Designing a minibinder against Lachnoclostridium NAD(P)H-dependent oxidoreductase subunit E

Target sequence: MRGKRGLMERRELGEILDQYRREGEPLPQEELVAMLREIQDALGCIPQGVRAEAARAAGVKETTVDAIVKLYPSLKAAAYRHQITVCQGRNCGPKGGNSVWREVCDLLQPDRDGISADGQFLVRTVACMKRCRTAPNVEIDGVVYPAVQAGEAKRRIEELMEKEV

Starting binder sequence: GLSPEAEEIVREQYEVFKEYYPDPRNNEDAMRRPMRGMIRENRDKFRRLGLSEDIFIRQLLRLARQ

Every effect reported here rests on a computer model's assessment of the interface, so structures and outcomes alike are predicted rather than measured.

What happens to binding if we go with V16N, in the starting binder's first helix?

Result: Predicted binding gets much weaker. Val16 rests against target Thr64, but with asparagine there the binder can no longer be placed reliably. A polar amide is probably a poor substitute for a compact hydrophobic side chain here. Val16 stays.

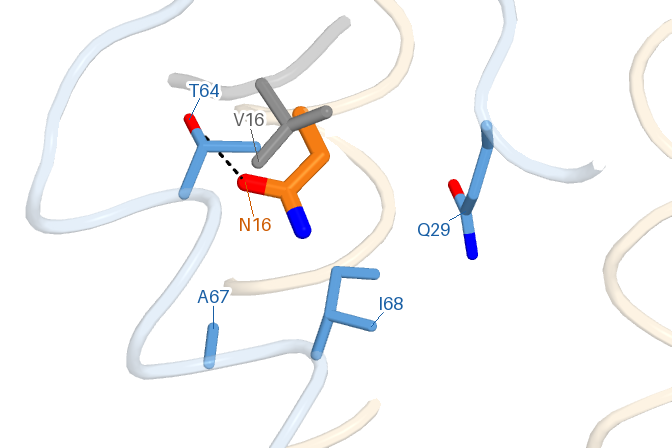
V16N, with the old side chain in gray, the new one in orange, and target Gln29, Thr64, Ala67 and Ile68 in blue. Only one of the repeated predictions is pictured each time, with dashes for its possible hydrogen bonds; some don't hold up in repeat predictions, and the text doesn't count them.

If we introduce N42W in the second helix, should we expect the binder to improve?

Result: No, expect no meaningful difference. Asn42 lies against target Tyr72, whereas tryptophan meets the neighbouring Pro73. The binder shifts, and its Gln13 gains a hydrogen bond to target Gln29 while its Glu8 loses a salt bridge to target Lys70. Gains and losses may cancel, and the starting design stands.

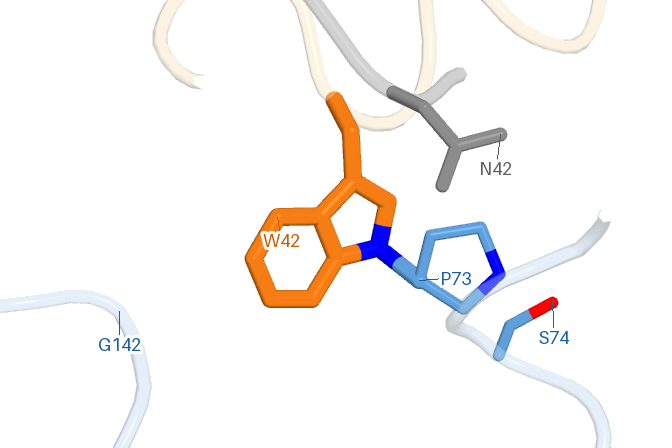
N42W near target Pro73 and Ser74, with the old binder overlaid on the new pose.

What is the expected binding outcome of K45R, in the second helix, relative to the starting design?

Result: Likely improved. Lys45 hydrogen-bonds to the backbone of target Lys70 and Leu71 and touches Pro73, yet arginine makes no lasting contact. Instead the binder repositions, bringing its Glu12 against target Leu71 and its Gln13 and Val16 to target Gln29, while giving up contacts from its Glu8, Asn42 and Phe46. The benefit may come from this new seating. K45R is carried forward.

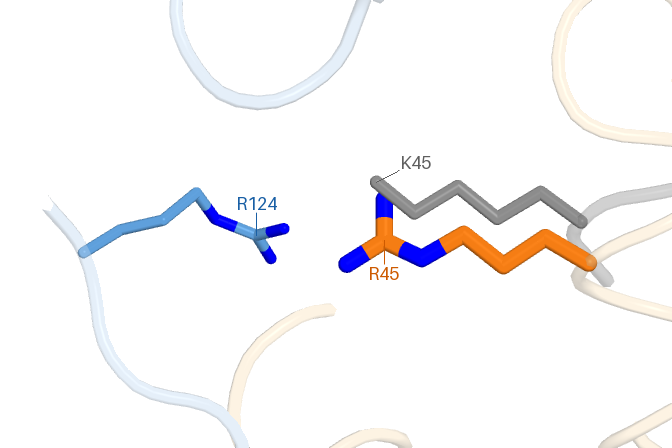
K45R and target Arg124, with the old binder overlaid on the new pose.

Would E19M, in the first helix, count as an affinity-maturing change?

Result: No, predicted affinity stays flat. Glu19 hydrogen-bonds to target Thr64 and the Lys61 backbone. Methionine forfeits those bonds but keeps contact with target Val60 and reaches Pro26, so nonpolar packing plausibly compensates. Glu19 stays.

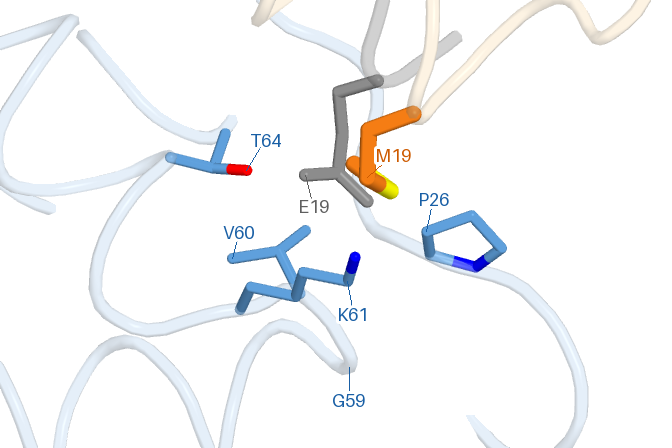
E19M among target Pro26, Val60, Lys61 and Thr64.

Will the target be bound less tightly after M38Y, in the second helix?

Result: Yes, less tightly, by prediction. Like methionine, tyrosine lies against target Leu71 and Tyr72, and it adds a hydrogen bond to the Leu71 backbone. However, binder Pro34, Glu41 and Asn42 each lose an interaction, suggesting that the rigid ring displaces its neighbours. The candidate is dropped.

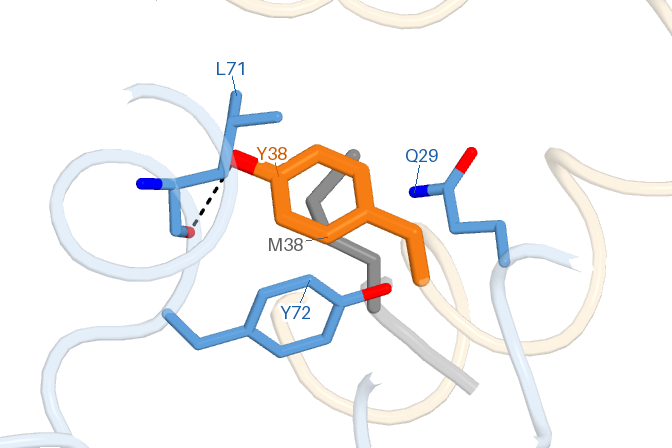
M38Y beside target Gln29, Leu71 and Tyr72.

What happens to binding with E41L, in the second helix?

Result: It is predicted to get far weaker. Glu41 forms a salt bridge with target Arg37, hydrogen-bonds to Ser74 and leans on Tyr72. Leucine can supply neither polar interaction, which probably explains why no dependable binding arrangement emerges. Glu41 stays.

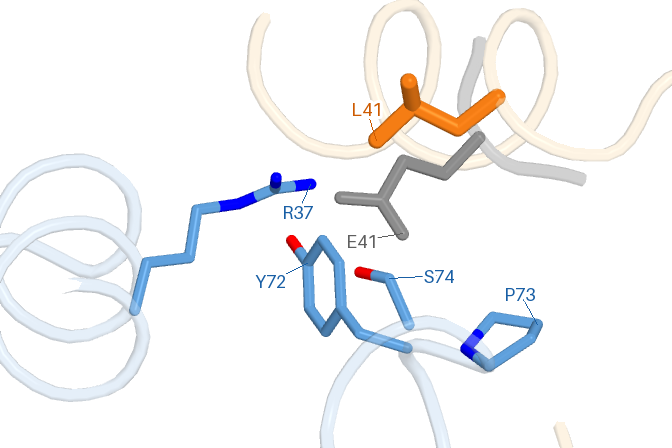
E41L with target Arg37, Tyr72, Pro73 and Ser74.

If we introduce P4F, early in the first helix, should we expect an improvement?

Result: No, expect much the same binding. Neither proline nor phenylalanine holds a contact with the target, so the added aromatic surface apparently goes unused. The change is not kept.

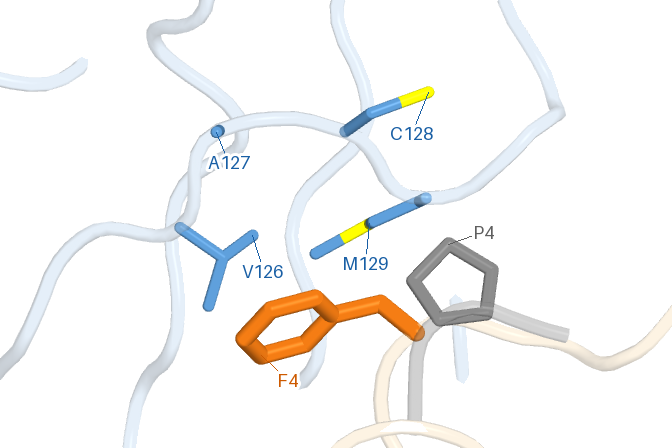
P4F and target Val126 through Met129, with the old binder overlaid on the new pose.

How is M38I expected to bind relative to the best design so far?

Result: Likely comparably. Isoleucine keeps methionine's contact with target Tyr72 but loses the one with Leu71. A hydrophobic side chain of similar volume seems adequate, though it offers no advantage, and Met38 stays.

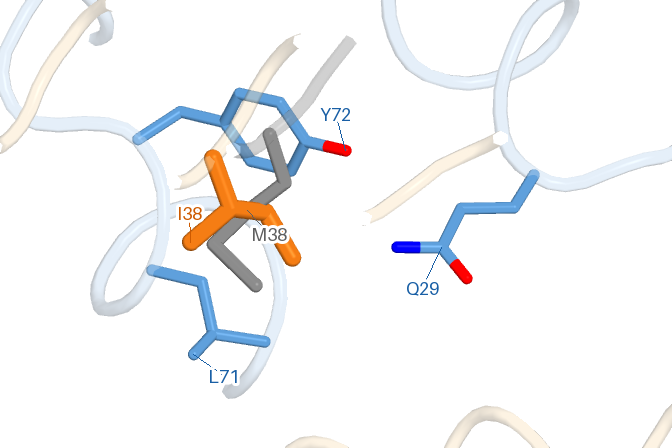
M38I beside target Gln29, Leu71 and Tyr72.

Would P34A, in the second helix, be an affinity-maturing change?

Result: Yes, it raises predicted affinity. Pro34 sits against target Gln29, while alanine only grazes Gln29, Glu30 and Tyr72, and binder Glu19 loses its packing against target Thr64. These contacts do not explain the gain. Alanine generally suits helices better than proline, which might contribute. P34A joins K45R.

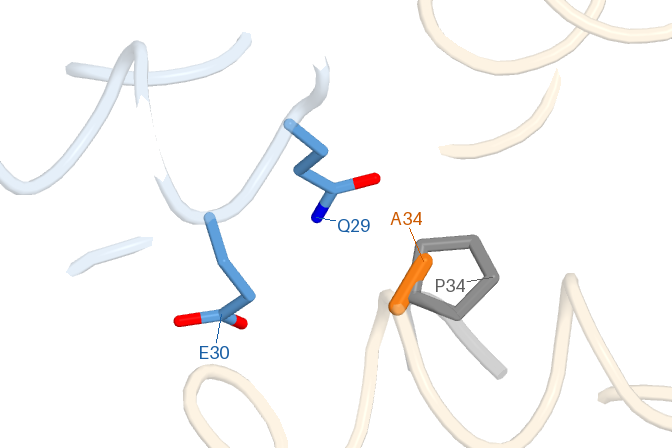
P34A next to target Gln29 and Glu30.

Will the target be bound less tightly after V10I, in the first helix?

Result: No, about as tightly in the model. Neither side chain engages the target consistently. Binder Glu12 gains packing against target Lys70, and binder Glu15 gains contact with target Thr63, without evident benefit. Val10 stays.

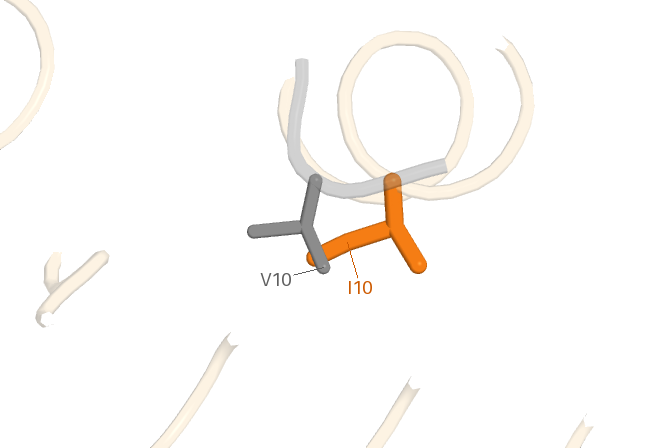
V10I, with no target residue near enough to be drawn.

What happens to binding if we go with M38V?

Result: Predicted binding gets weaker. Valine still touches target Leu71 and Tyr72, but binder Gln13 loses its hydrogen bond to target Gln29, and binder Tyr20 leaves target Pro26. Since isoleucine is tolerated and tyrosine is not, valine may fall below a preferred size range. Met38 stays.

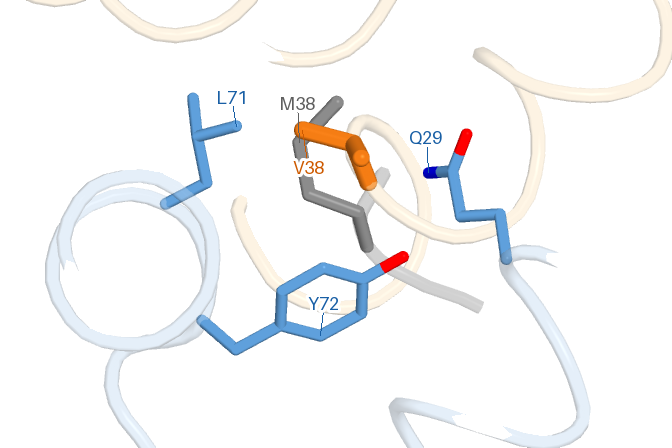
M38V beside target Gln29, Leu71 and Tyr72.

If we introduce E12Q in the first helix, should we expect the binder to improve?

Result: No, expect little difference. Glutamine gives up the salt bridge to target Lys70, retains contact with Leu71 and adds Ala67, while binder Glu15 gains contacts with target Thr63 and Ala67. The charge at position 12 appears dispensable, but the change is not kept.

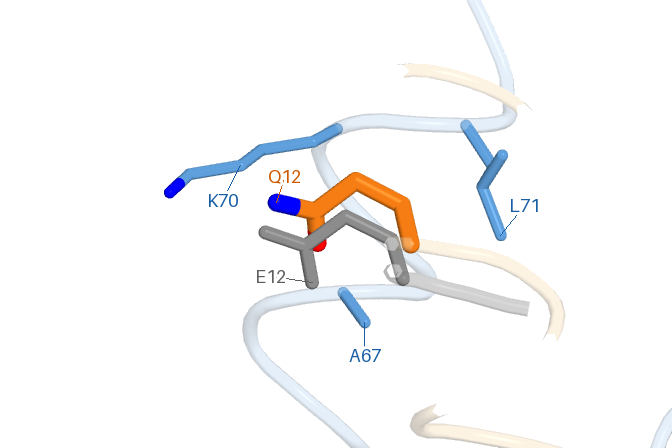
E12Q facing target Ala67, Lys70 and Leu71.

What is the expected outcome of E12L relative to the best design so far?

Result: Binding is likely improved. Leucine trades the salt bridge for packing across target Ala67, Lys70 and Leu71, and binder Glu15 gains a hydrogen bond to target Thr63. Counting lysine's hydrocarbon stem, this patch of target helix is largely nonpolar. Because glutamine removes the charge without helping, hydrophobic fit is the likelier cause. E12L joins P34A and K45R.

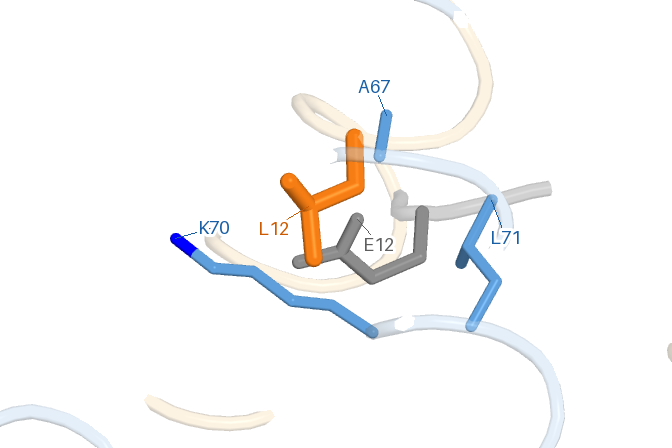
E12L facing target Ala67, Lys70 and Leu71.

Would L12I count as an affinity-maturing change?

Result: No, computed affinity stays level. Isoleucine keeps target Ala67 and Leu71 but misses Lys70, and binder Glu15 and Val16 shed some contacts. The patch seems to accept either hydrophobic shape. Leu12 stays.

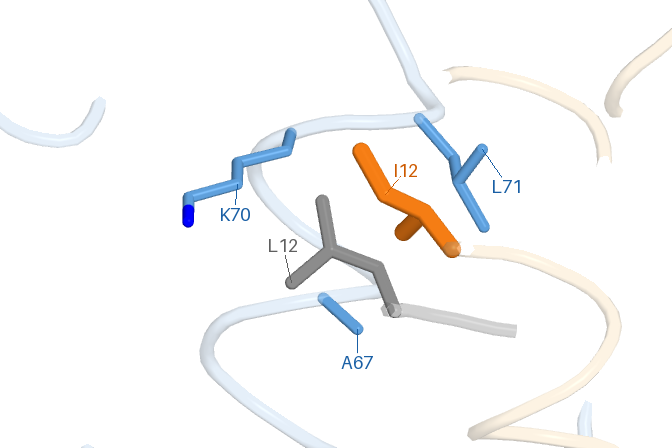
L12I facing target Ala67, Lys70 and Leu71.

Will the target be bound less tightly after D44Q, in the second helix?

Result: No, it is predicted to be held about equally well. Neither aspartate nor glutamine has a stable partner on the target, so the charge here seems to matter little. Asp44 stays.

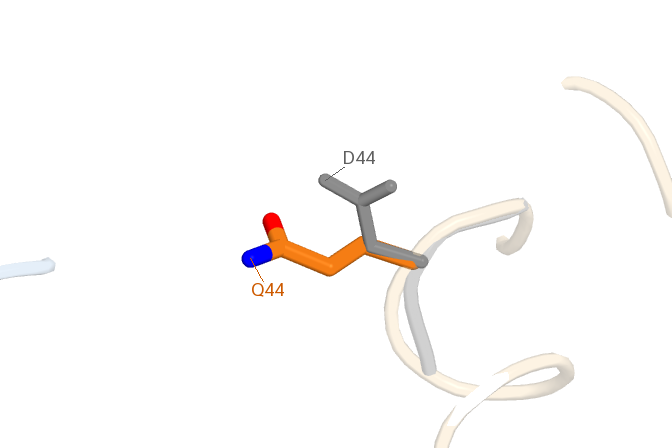
D44Q, with the old binder overlaid on the new pose and no target residue near enough to be drawn.

What happens to binding if we restore proline with A34P?

Result: It is roughly unchanged in the prediction. Ala34 now rests against target Gln29, whereas proline only brushes Gln29, Glu30 and Tyr72. Alanine's earlier advantage does not reappear alongside binder Leu12, so it may depend on context more than on any general helix preference. Ala34 is retained.

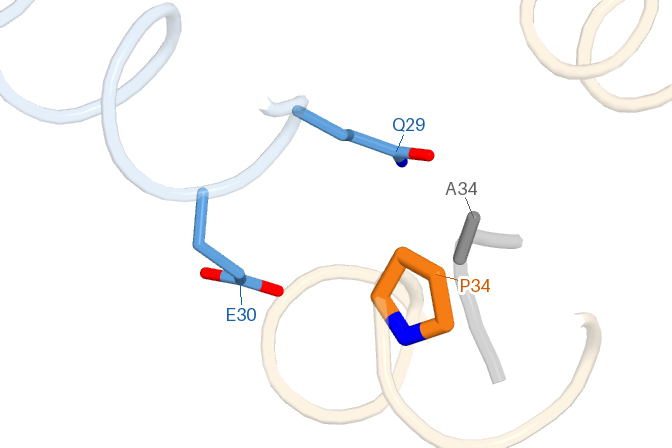
A34P next to target Gln29 and Glu30.

If we introduce D44Y, should we expect an improvement?

Result: No, expect no real difference. Even the long reach of tyrosine finds no persistent target contact, which fits with position 44 lying outside the working interface. Asp44 again stays.

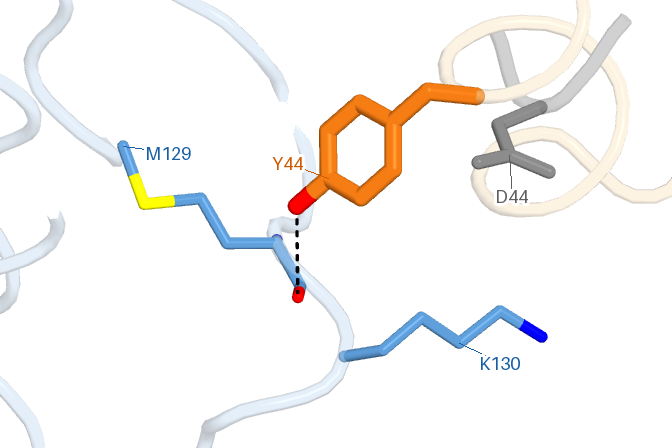
D44Y with target Met129 and Lys130.

How is E15V, in the first helix, expected to compare with the best design so far?

Result: Binding is likely comparable. Glu15 hydrogen-bonds to target Thr63 and lies against both Thr63 and Ala67, while valine keeps only Ala67. The hydrogen bond may be worth little, perhaps because water competes for it. Glu15 stays.

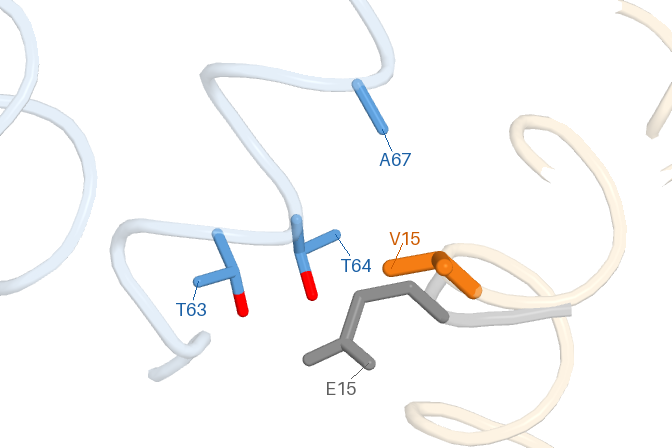
E15V near target Thr63, Thr64 and Ala67.

Would N42Y be an affinity-maturing change?

Result: No, it erodes predicted affinity. In this design Asn42 hydrogen-bonds to the backbone of target Leu71 and touches Pro73. Tyrosine loses that bond, lies across target Tyr72 and Pro73, and bonds to Ser74. Binder Glu41 loses contacts with those same residues, so the ring may crowd it out, and new contacts from binder Arg45 do not make up the difference. Tryptophan is tolerated here in the starting design, so the cost of bulk may depend on the pose. Asn42 stays.

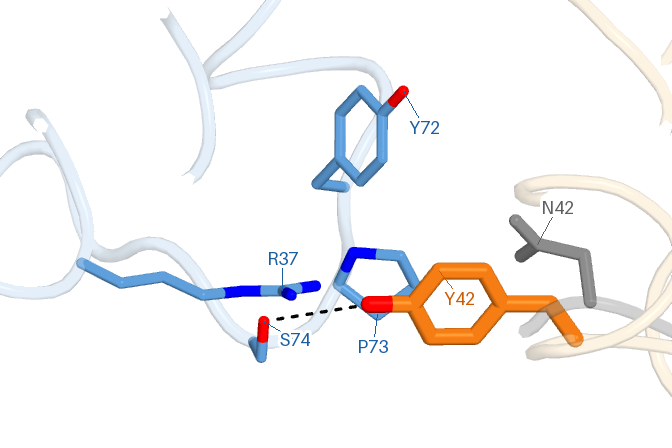
N42Y with target Arg37, Tyr72, Pro73 and Ser74, the old binder overlaid on the new pose.

The best design overall is E12L/P34A/K45R, which is predicted to bind far better than the start and has a confidently modelled interface.

Final sequence: GLSPEAEEIVRLQYEVFKEYYPDPRNNEDAMRRAMRGMIRENRDRFRRLGLSEDIFIRQLLRLARQ

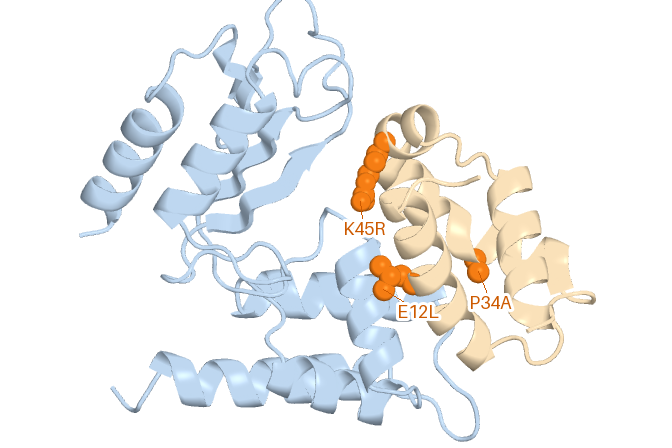
The whole final complex, with the target in pale blue, the binder in pale orange and the side chains that differ from the start as orange spheres.

On the binder's first helix, the predictions favor leucine or isoleucine at position 12, over target Ala67 and Leu71, and a compact hydrophobic valine at 16, against target Gln29, Thr64 and Ile68. Binder Gln13 bonds to target Gln29, and binder Tyr20 covers target Pro26 through Gln29, although neither is tested by substitution. Binder positions 15 and 19 can exchange glutamate for a nonpolar side chain with little effect.

On the second helix, they favor a medium-sized hydrophobic residue at 38, methionine or isoleucine, against target Tyr72. They also favor glutamate at 41 for target Arg37 and Ser74, and asparagine at 42 for the backbone of target Leu71. Binder Arg45 appears to help indirectly, and the value of Ala34 depends on its context.

The predictions argue against asparagine at binder position 16 and leucine at 41 most strongly, followed by tyrosine or valine at 38 and tyrosine at 42 in the final pose. The changes tried at 4, 10 and 44, which have no lasting hold on the target, offer no expected gain.